# Fitting a nanobody to a glutathione peroxidase-like protein

How can a binder cover a surface that mixes exposed backbone, charged side chains and a tryptophan ring? Polar groups need partners to replace the water they lose, while nonpolar groups need a close fit. This is the problem posed by a glutathione peroxidase-like protein from Atheta coriaria. All structures and binding effects described here are computed, not measured.

Target sequence: MSQRVTRSAAAAGGKKPTLELPMEAKKVSKPKKTPTAKATKKAEETQKTAAIPENGDKAADDSIYAFTANDIKGTPVSLDKYKGHVCIIVNVASRCGHTKINYQQLVDLYEKYADDKGLKILAFPCNQFGAQEPGTPEAICKFVEKYNVKFDMFEKINVNGPNAHPLYKFLSSKLPDPKGKGDKIKWNFTKFIIDVDGKPVERFTPATKPITLVETLNKYW

Starting nanobody (VHH), 118 residues: QVQLVESGGGLVQPGGSLRLSCAASGFTLRNYEVNWYRQVPGQGLEWVTSIGDEENIAYADSVKGRFTVSRDNPKSTVSLQMNSLKPEDTGVYYCMAIQYDDYDDIHWGQGTQVTVSS

Backbone model:
């Protein structure tokens, strides 16, 4: 539907906050000004042109396996490497008031179920909510070491707007917000459960603690 | 009706201290994550700190060790104690509250000016 104020055609990932802010001209001190924008590239991302995600084009439109995402080191990873695994896909941030509990419990889930059930966790840093993930890949890597993260960290991406990563456009289109508030990602630590065939099967709000996902995970492994 | 209001800004010399307050009116902060942001001239909006509960606090590297955030749920307030202030801390400080269980429930304050200048 209509406009989300965060949707300004800005393509660059995570550098500009997407928060709804008080009007800039309003304050007790001097107002200040606002500036402008920029450019593009191609070839690879156009290996597909139909508005449809790259799921082998039309054979398996319900699968994450047609997508590629860069890991935190910038290396492209084809998500078909996750075939046969139940996955949690989660957008993360290091500076949120929920960061500690989410990382602790995601690590706990991974430690318990990675070897036993083949659980995979795909974490995507995103700066679109509260500007709470502004750091470089190096800074994010140092941050997650504090939690002894062993699951898969990906490159920082956008999850909403015209420049959202294709994986997140796909996830959002398949699973609307569980509270009926549209399909956009609403805050840090939104969780998607992916079954062993790569299909998004459930979506959970930011407030859902990772450890409570075990009940749902048990339905799919 | 429903408001989040900052107070405690002002002019202070480098090395000085200020205590900002963020108070909810018409609602209570009990189930909210509260964030402080500052709008620094020429740099746009910068995140300063987040407090979920007393065990879940995060600070920007630029303020760590100098700023302390705390909350008083009975009074529906969050405070930001700012010590050892530098000219770089100058800006309009905003608090923002987002509810854990209803993430469309976001409240922004109007801002309070902090100026660190000799």
């Amino acid at each position: 539907m209509s406009q989300r104020v965060t949707r300004s055609a800005a393509a660059a990932g995570g550098k500009k906050p997407t928060l709804e802010l008080p009007m800039e001209a309003k304050k007790v001190s001097k107002p200040k000004k606002t500036p402008t924008a920029k450019a593009t590239k191609k070839a690879e991302e156009t290996q597909k042109t139909a508005a449809i995600p790259e799921n082998g084009d039309k054979a398996a439109d319900d699968s994450i396996y047609a997508f590629t995402a860069n890991d935190i080191k910038g290396t492209p990873v084809s998500l078909d490497k996750y075939k046969g695994h139940v996955c949690i896909i989660v957008n993360v941030a290091s500076r949120c008031g929920h960061t500690k509990i989410n990382y602790q419990q995601l690590v706990d889930l991974y430690e318990k179920y990675a070897d036993d059930k083949g659980l995979k966790i795909l974490a995507f840093p995103c700066n679109q909510f509260g500007a709470q993930e502004p750091g470089t890949p190096e800074a994010i890597c140092k941050f997650v070491e504090k939690y002894n993260v062993k699951f898969d960290m990906f490159e920082k991406i956008n999850v909403n707007g015209p420049n959202a990563h294709p994986l997140y456009k796909f996830l959002s289109s398949k699973l609307p917000d569980p509270k009926g508030k549209g399909d956009k990602i609403k805050w840090n630590f939104t969780k998607f459960i992916i079954d062993v065939d790569g299909k998004p099967v459930e979506r959970f709000t930011p407030a859902t603690k990772p450890i409570t996902l075990v009940e749902t995970l048990n339905k799919y492994w | 009706q429903v408001q989040l209001v900052e107070s405690g800004g002002g002019l202070v010399q480098p090395g000085g201290s200020l205590r900002l307050s963020c108070a909810a009116s018409g609602f209570t902060l009990r189930n909210y994550e509260v964030n402080w942001y500052r709008q620094v001239p020429g740099q746009g909006l910068e995140w300063v700190t987040s407090i979920g509960d007393e065990e879940n606090i995060a600070y920007a590297d630029s303020v760590k060790g100098r700023f302390t955030v705390s909350r008083d749920n009975p009074k529906s307030t969050v405070s930001l104690q700012m010590n050892s202030l530098k000219p770089e801390d100058t800006g309009v400080y905003y608090c923002m509250a987002i509810q854990y269980d209803d993430y469309d429930d976001i409240h922004w304050g109007q801002g309070t000016q902090v100026t660190v200048s000799s």

Numbering is sequential along each chain and follows no antibody scheme. Residues belong to the nanobody unless identified as the target's.

In the starting model, the binding loops CDR1 and CDR2 meet target R95, C96, G97 and Q132, while CDR3 lies around target W187. At each step, a script mutates the current lead, the best design so far, and the variant is compared with that lead.

## CDR1, CDR2 and the target's cysteine loop

What happens when the starting design receives E33Y, S50L and D101H? The variant ranks far lower. In the starting model, E33 hydrogen-bonds to the backbone of target G97, S50 to that of target R95, and both to target Q132. D101, in CDR3, only grazes the target. Bulkier groups at 33 and 50 may disrupt this network, but the variant cannot be placed reliably, so its contacts are unknown.

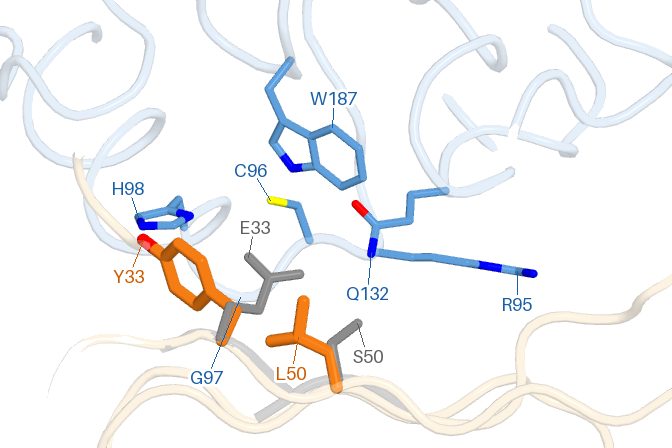
E33Y and S50L are overlaid on the earlier pose near target R95, G97 and Q132, with old side chains gray, new ones orange and target residues blue. The close-ups each come from a single predicted structure, whose polar contacts are dashed; a bond that most other predictions lack is treated as absent in the text.

What does S50L do alone? Computed binding goes down. The serine hydrogen-bonds to target R95 and Q132 and rests against target C96. Leucine simply leans on target R95, and the nanobody sits differently. The site appears to suit a small side chain with a hydroxyl group.

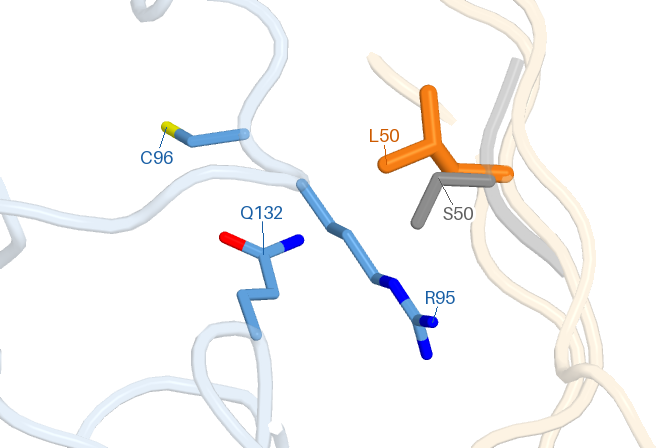
S50L is shown with target R95, C96 and Q132.

How does G52L, nearby in CDR2, fare? It ranks higher and becomes the current lead. Glycine scarcely reaches target G97, whereas leucine fits against target G97 and H98, probably filling vacant space. The pose adjusts, bringing Y100 against target A207 and costing E33 its hydrogen bond to target Q132.

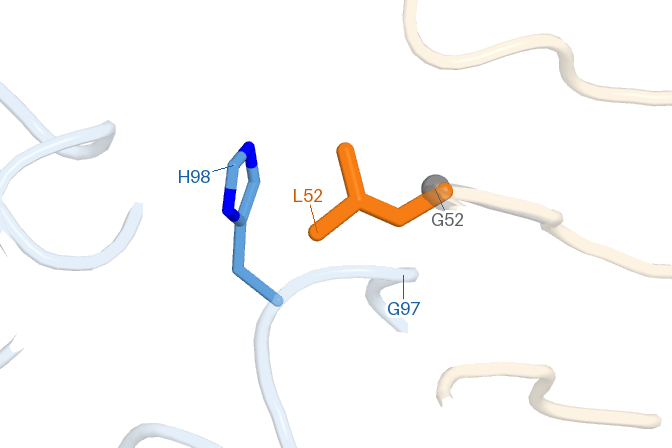
G52L is shown beside target G97 and H98.

With L52 in place, what follows from N35I, E55D and N56S? The combination is expected to hurt. N35 hydrogen-bonds to target Q132, the backbone of E55 to target K100, and N56 to the backbone of target I101. Their replacements make only glancing contact. The lost bonds are a plausible cause, though no mutation can be singled out.

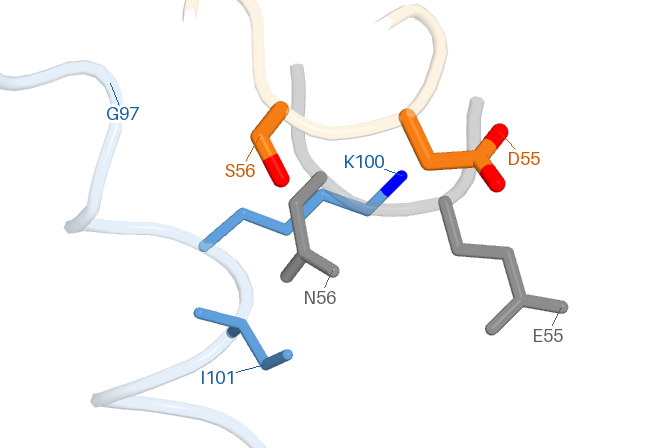
N56S and E55D appear with target G97, K100 and I101.

## CDR3 and the target's tryptophan

What is the effect of I98V, Y100T and Y103R? Computed binding goes up, and all three are carried forward. V98 keeps the isoleucine's contact with target W187, but T100 only skims target H98 and A207, where the tyrosine rested. Y103 had a hydrogen bond to target H98 and lay against target K186, W187 and P206, while R103 finds no lasting partner.

Elsewhere, E33 regains its bond to target Q132, and D104 settles against target K186. Better overall seating may outweigh the local losses.

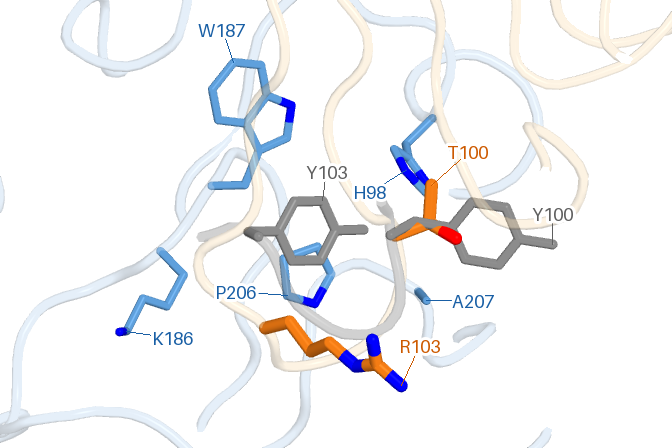
Y100T and Y103R are shown among target H98, K186, W187, P206 and A207.

## Around target G97, and outward to CDR3

Where do E33M, S50L and I51Q place the design? It ranks far below the current lead, with no dependable binding pose. In the lead, E33 hydrogen-bonds to target G97, Q132 and W187, S50 keeps its polar contacts, and I51 just brushes target G97. Methionine and leucine are poor substitutes for a carboxylate and a hydroxyl, which may explain the drop.

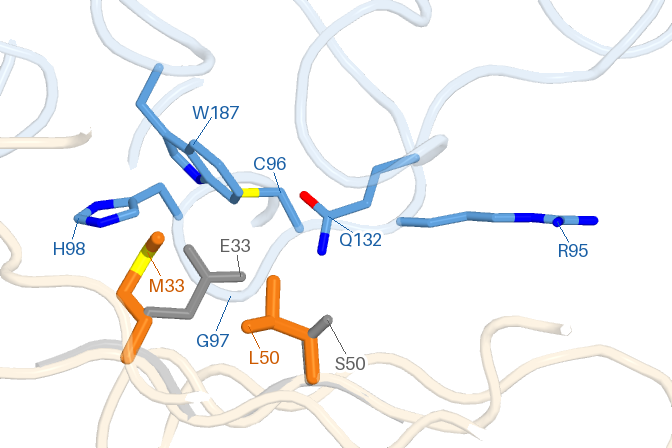
E33M and S50L are overlaid on the earlier pose near target R95, G97, Q132 and W187.

What if the mutations are E33K and D102V? The pair is computed to be strongly unfavorable, and no trustworthy pose emerges. D102 has only a marginal contact, with target K179, so suspicion falls on position 33, where lysine reverses the charge and replaces a hydrogen-bond acceptor with a donor. The step does not separate the two effects.

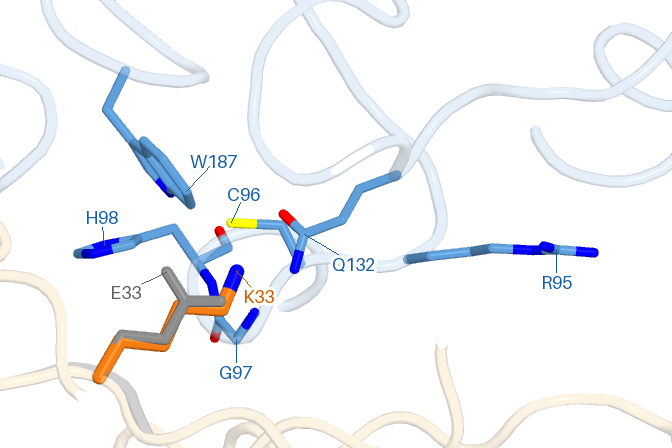
E33K is overlaid on the earlier pose beside target G97, Q132 and W187.

How does CDR2 respond to S50Q with N56D? Computed binding falls steeply, leaving the nanobody's position uncertain. Glutamine is polar, but it may be too long for the serine's place against target C96. Aspartate keeps roughly the shape of asparagine but lacks its amide donor, which could matter for the bond to the backbone of target I101.

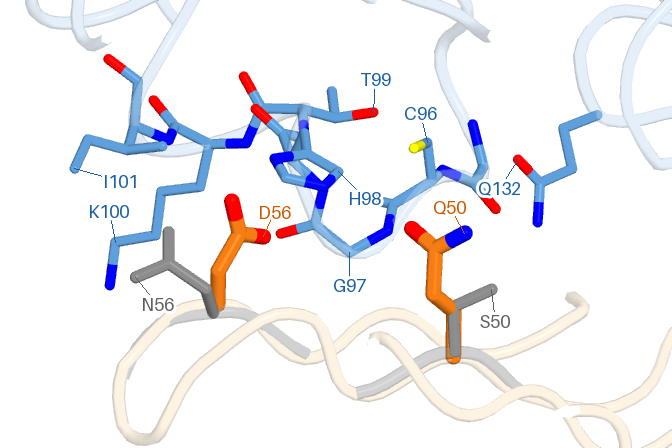
S50Q and N56D are overlaid on the earlier pose near target C96, I101 and Q132.

What comes of pairing R30S with T100Y? The variant is predicted to bind much more weakly. Neither residue at position 30 holds a contact with the target. The restored tyrosine presses on target W187 and P206, where threonine touched the surface only lightly, but the pose moves and M96 loses target W187. The ring may displace a useful neighbor, although an indirect effect of R30S is also possible.

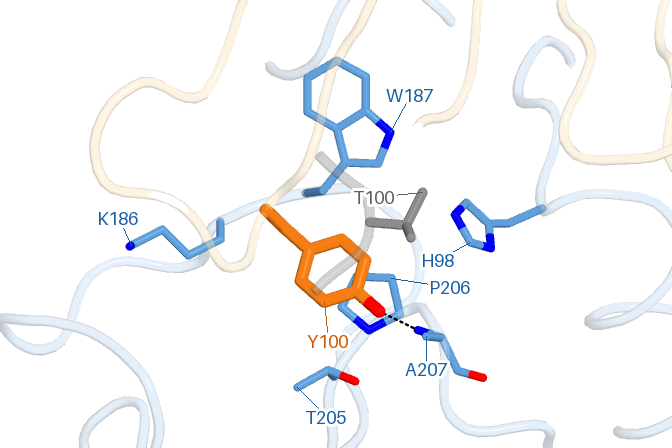
T100Y is shown with target H98, W187 and P206.

What about S50Y together with L52R? The design ranks much lower and has no reliable placement. In the lead, S50 bonds to target R95 and Q132, while L52 covers target G97 and H98. A large ring and a long charged chain may be hard to accommodate so close to the target's backbone.

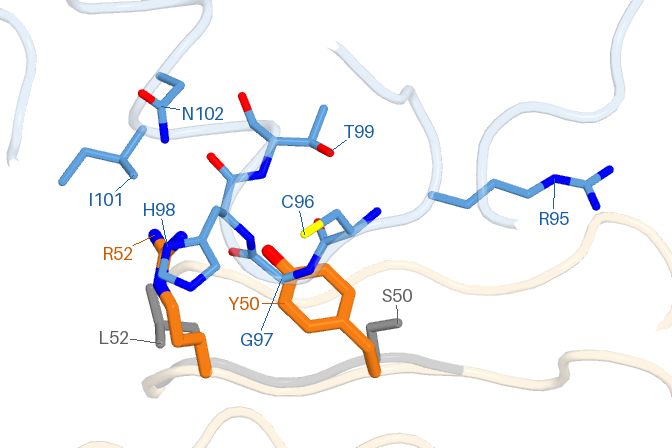
L52R and S50Y are overlaid on the earlier pose along target R95, C96, G97 and H98.

## CDR3 and the edges of the interface

How does I106K, in CDR3, affect the design? It is expected to hurt considerably. The pose shifts, yet both side chains only graze target W187, so direct contacts do not explain the result. One possibility is that isoleucine supports the loop's shape in a way that a charged, flexible lysine cannot.

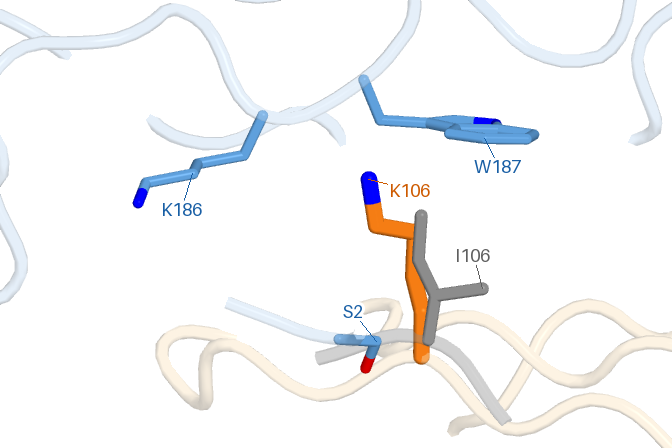
I106K appears with target K186 and W187.

What do the conservative mutations T28S and D102E produce? The variant is predicted to bind more tightly and becomes the current lead. Position 28 has no stable target contact before or after, and either acid at 102 only brushes target K179. As the pose adjusts, A58 leaves target R95. None of this accounts for the gain.

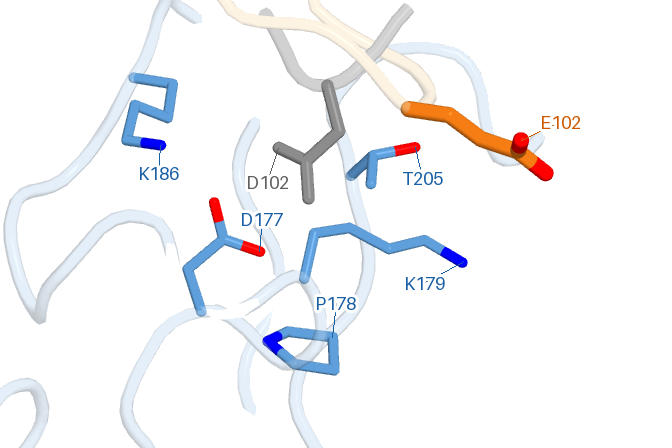
D102E is shown with target K179, K186 and T205.

What does I106K do in this new background? Computed binding again drops sharply. Lysine now lies against target W187 and A58 returns to target R95, but N56 no longer packs against target I101. Closer contact at the mutated position can evidently accompany a poorer predicted fit overall.

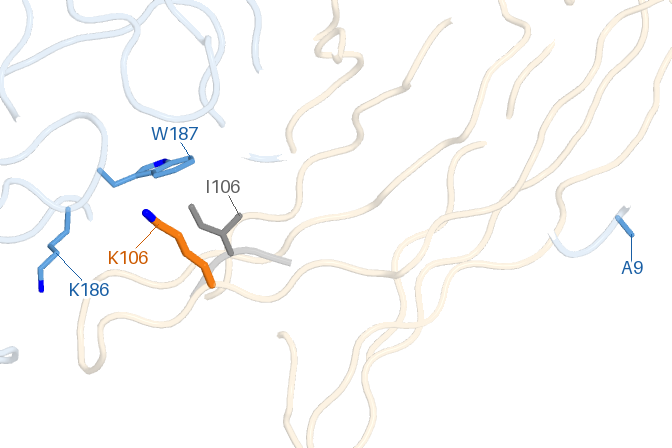
I106K is drawn near target K186 and W187.

What happens with E102D alone, leaving S28 in place? The design ranks lower. Aspartate makes fuller contact with target K179 than glutamate does, yet N56 loses its packing on target I101 as the nanobody shifts. This step isolates position 102 and supports glutamate in this background, perhaps through its influence on the pose.

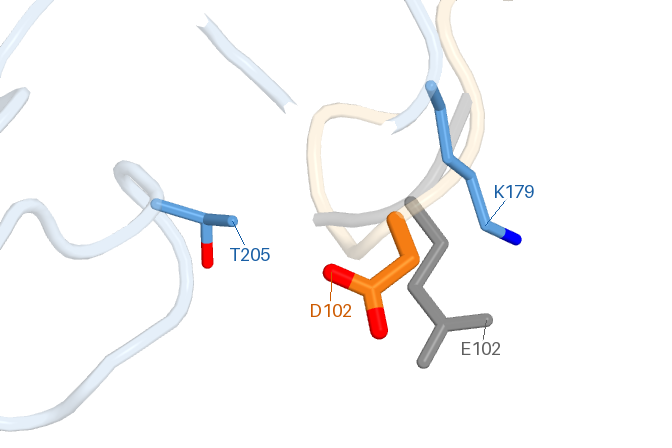
E102D is shown beside target K179 and T205.

How do E102D, R103Y and I106K behave together? They are computed to be unfavorable, even though each new residue engages the target more than its predecessor. D102 forms a salt bridge with target K181, and K106 rests on target W187. Y103 hydrogen-bonds to target H98 and A207 while covering target K186, W187 and P206. However, T100 loses its packing against target P206, and the penalty seen with I106K alone may persist.

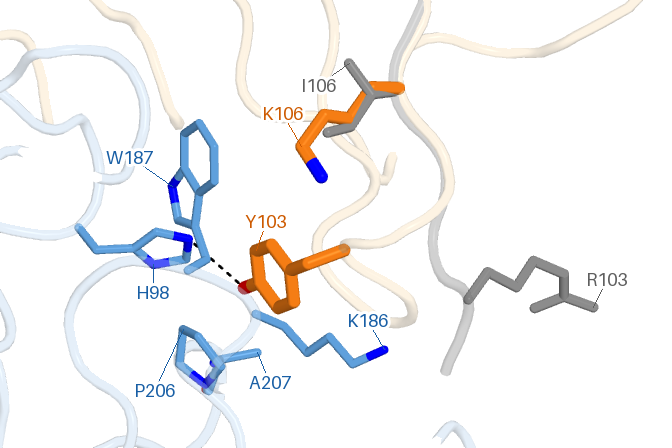
R103Y and I106K appear among target H98, K186, W187, P206 and A207.

And if R30S accompanies E102D and I106K instead? This variant ranks far lower than the current lead. Position 30 still has no steady partner, position 102 loses its faint contact with target K179, and K106 lies against target W187. Since E102D and I106K each lower computed binding alone, the step says little about R30S.

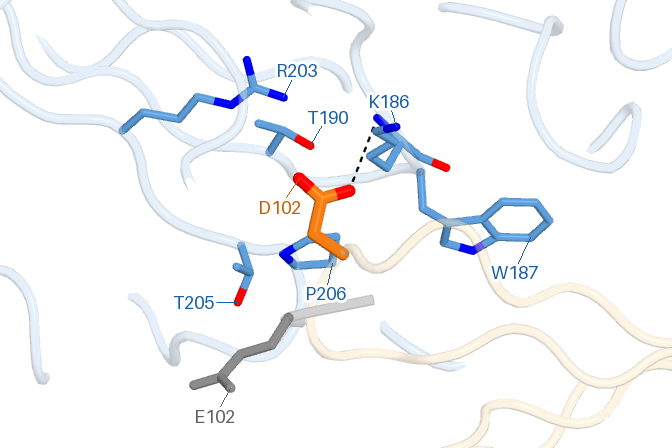
E102D is drawn with target K186, W187, T205 and P206.

What do R103Y and I106K give when E102 is retained? Predicted binding is much weaker. Y103 gains packing only against target K186, and K106 skims target K30 and W187. The same pair does less harm alongside D102, which suggests that the preferred acid at 102 depends on the rest of the loop.

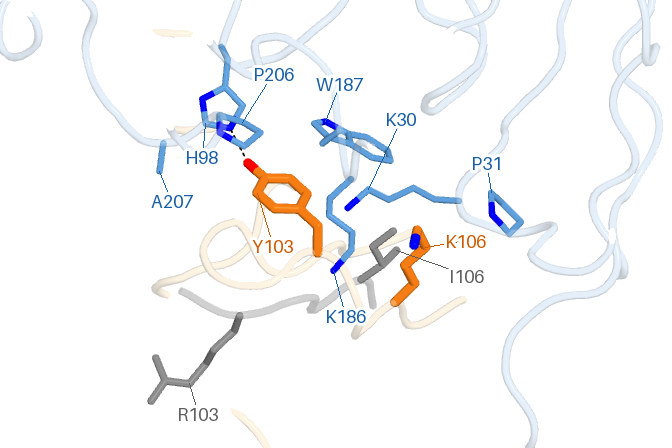
I106K and R103Y are shown with target K30, K186 and W187.

How does the design fare with N56M in CDR2 and D101S in CDR3? Computed binding goes down by a wide margin, and the pose cannot be assigned with confidence. In the lead, N56 hydrogen-bonds to the backbone of target I101, while D101 bonds to target T205 and lies against target A207. Methionine lacks the amide, and serine is shorter than aspartate and uncharged, so either mutation could remove an anchor.

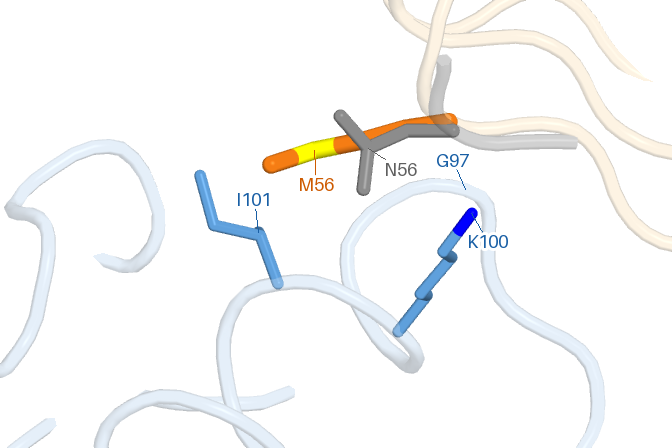
N56M is overlaid on the earlier pose near target G97, K100 and I101.

## The whole interface

The best design overall carries T28S, G52L, I98V, Y100T, D102E and Y103R. It ranks far higher than the start, and its interface is predicted with confidence.

Final sequence: QVQLVESGGGLVQPGGSLRLSCAASGFSLRNYEVNWYRQVPGQGLEWVTSILDEENIAYADSVKGRFTVSRDNPKSTVSLQMNSLKPEDTGVYYCMAVQTDERDDIHWGQGTQVTVSS

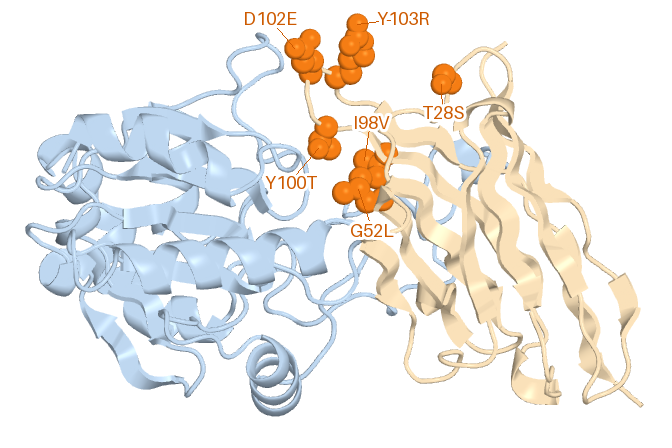
The final complex shows the target in pale blue and the binder in pale orange, with side chains that differ from the start as orange spheres.

What does this target want from a binder? The predictions favor a polar center, where the E33 carboxylate, N35 amide and small S50 hydroxyl between them meet target Q132, W187 and the backbone of target R95 and G97. Beside this center, they favor a nonpolar leucine at 52 against target G97 and H98, and an amide at 56 for the backbone of target I101.

In CDR3, the preferred model covers target W187 with nonpolar M96 and V98 and compact T100, while D101 supplies a hydrogen bond to target T205. Framework aromatics complete the surface: Y37 meets target G130, W47 meets target R95, and W108 covers target L19, L21 and P22.

The predictions also favor keeping I106 and, in this loop, E102, despite their light contacts. They argue against leucine at 50 and lysine at 106 and, on evidence from combined mutations only, against other large residues at 50 or replacing E33 or N56. An added contact is best judged by what happens to the rest of the modelled interface.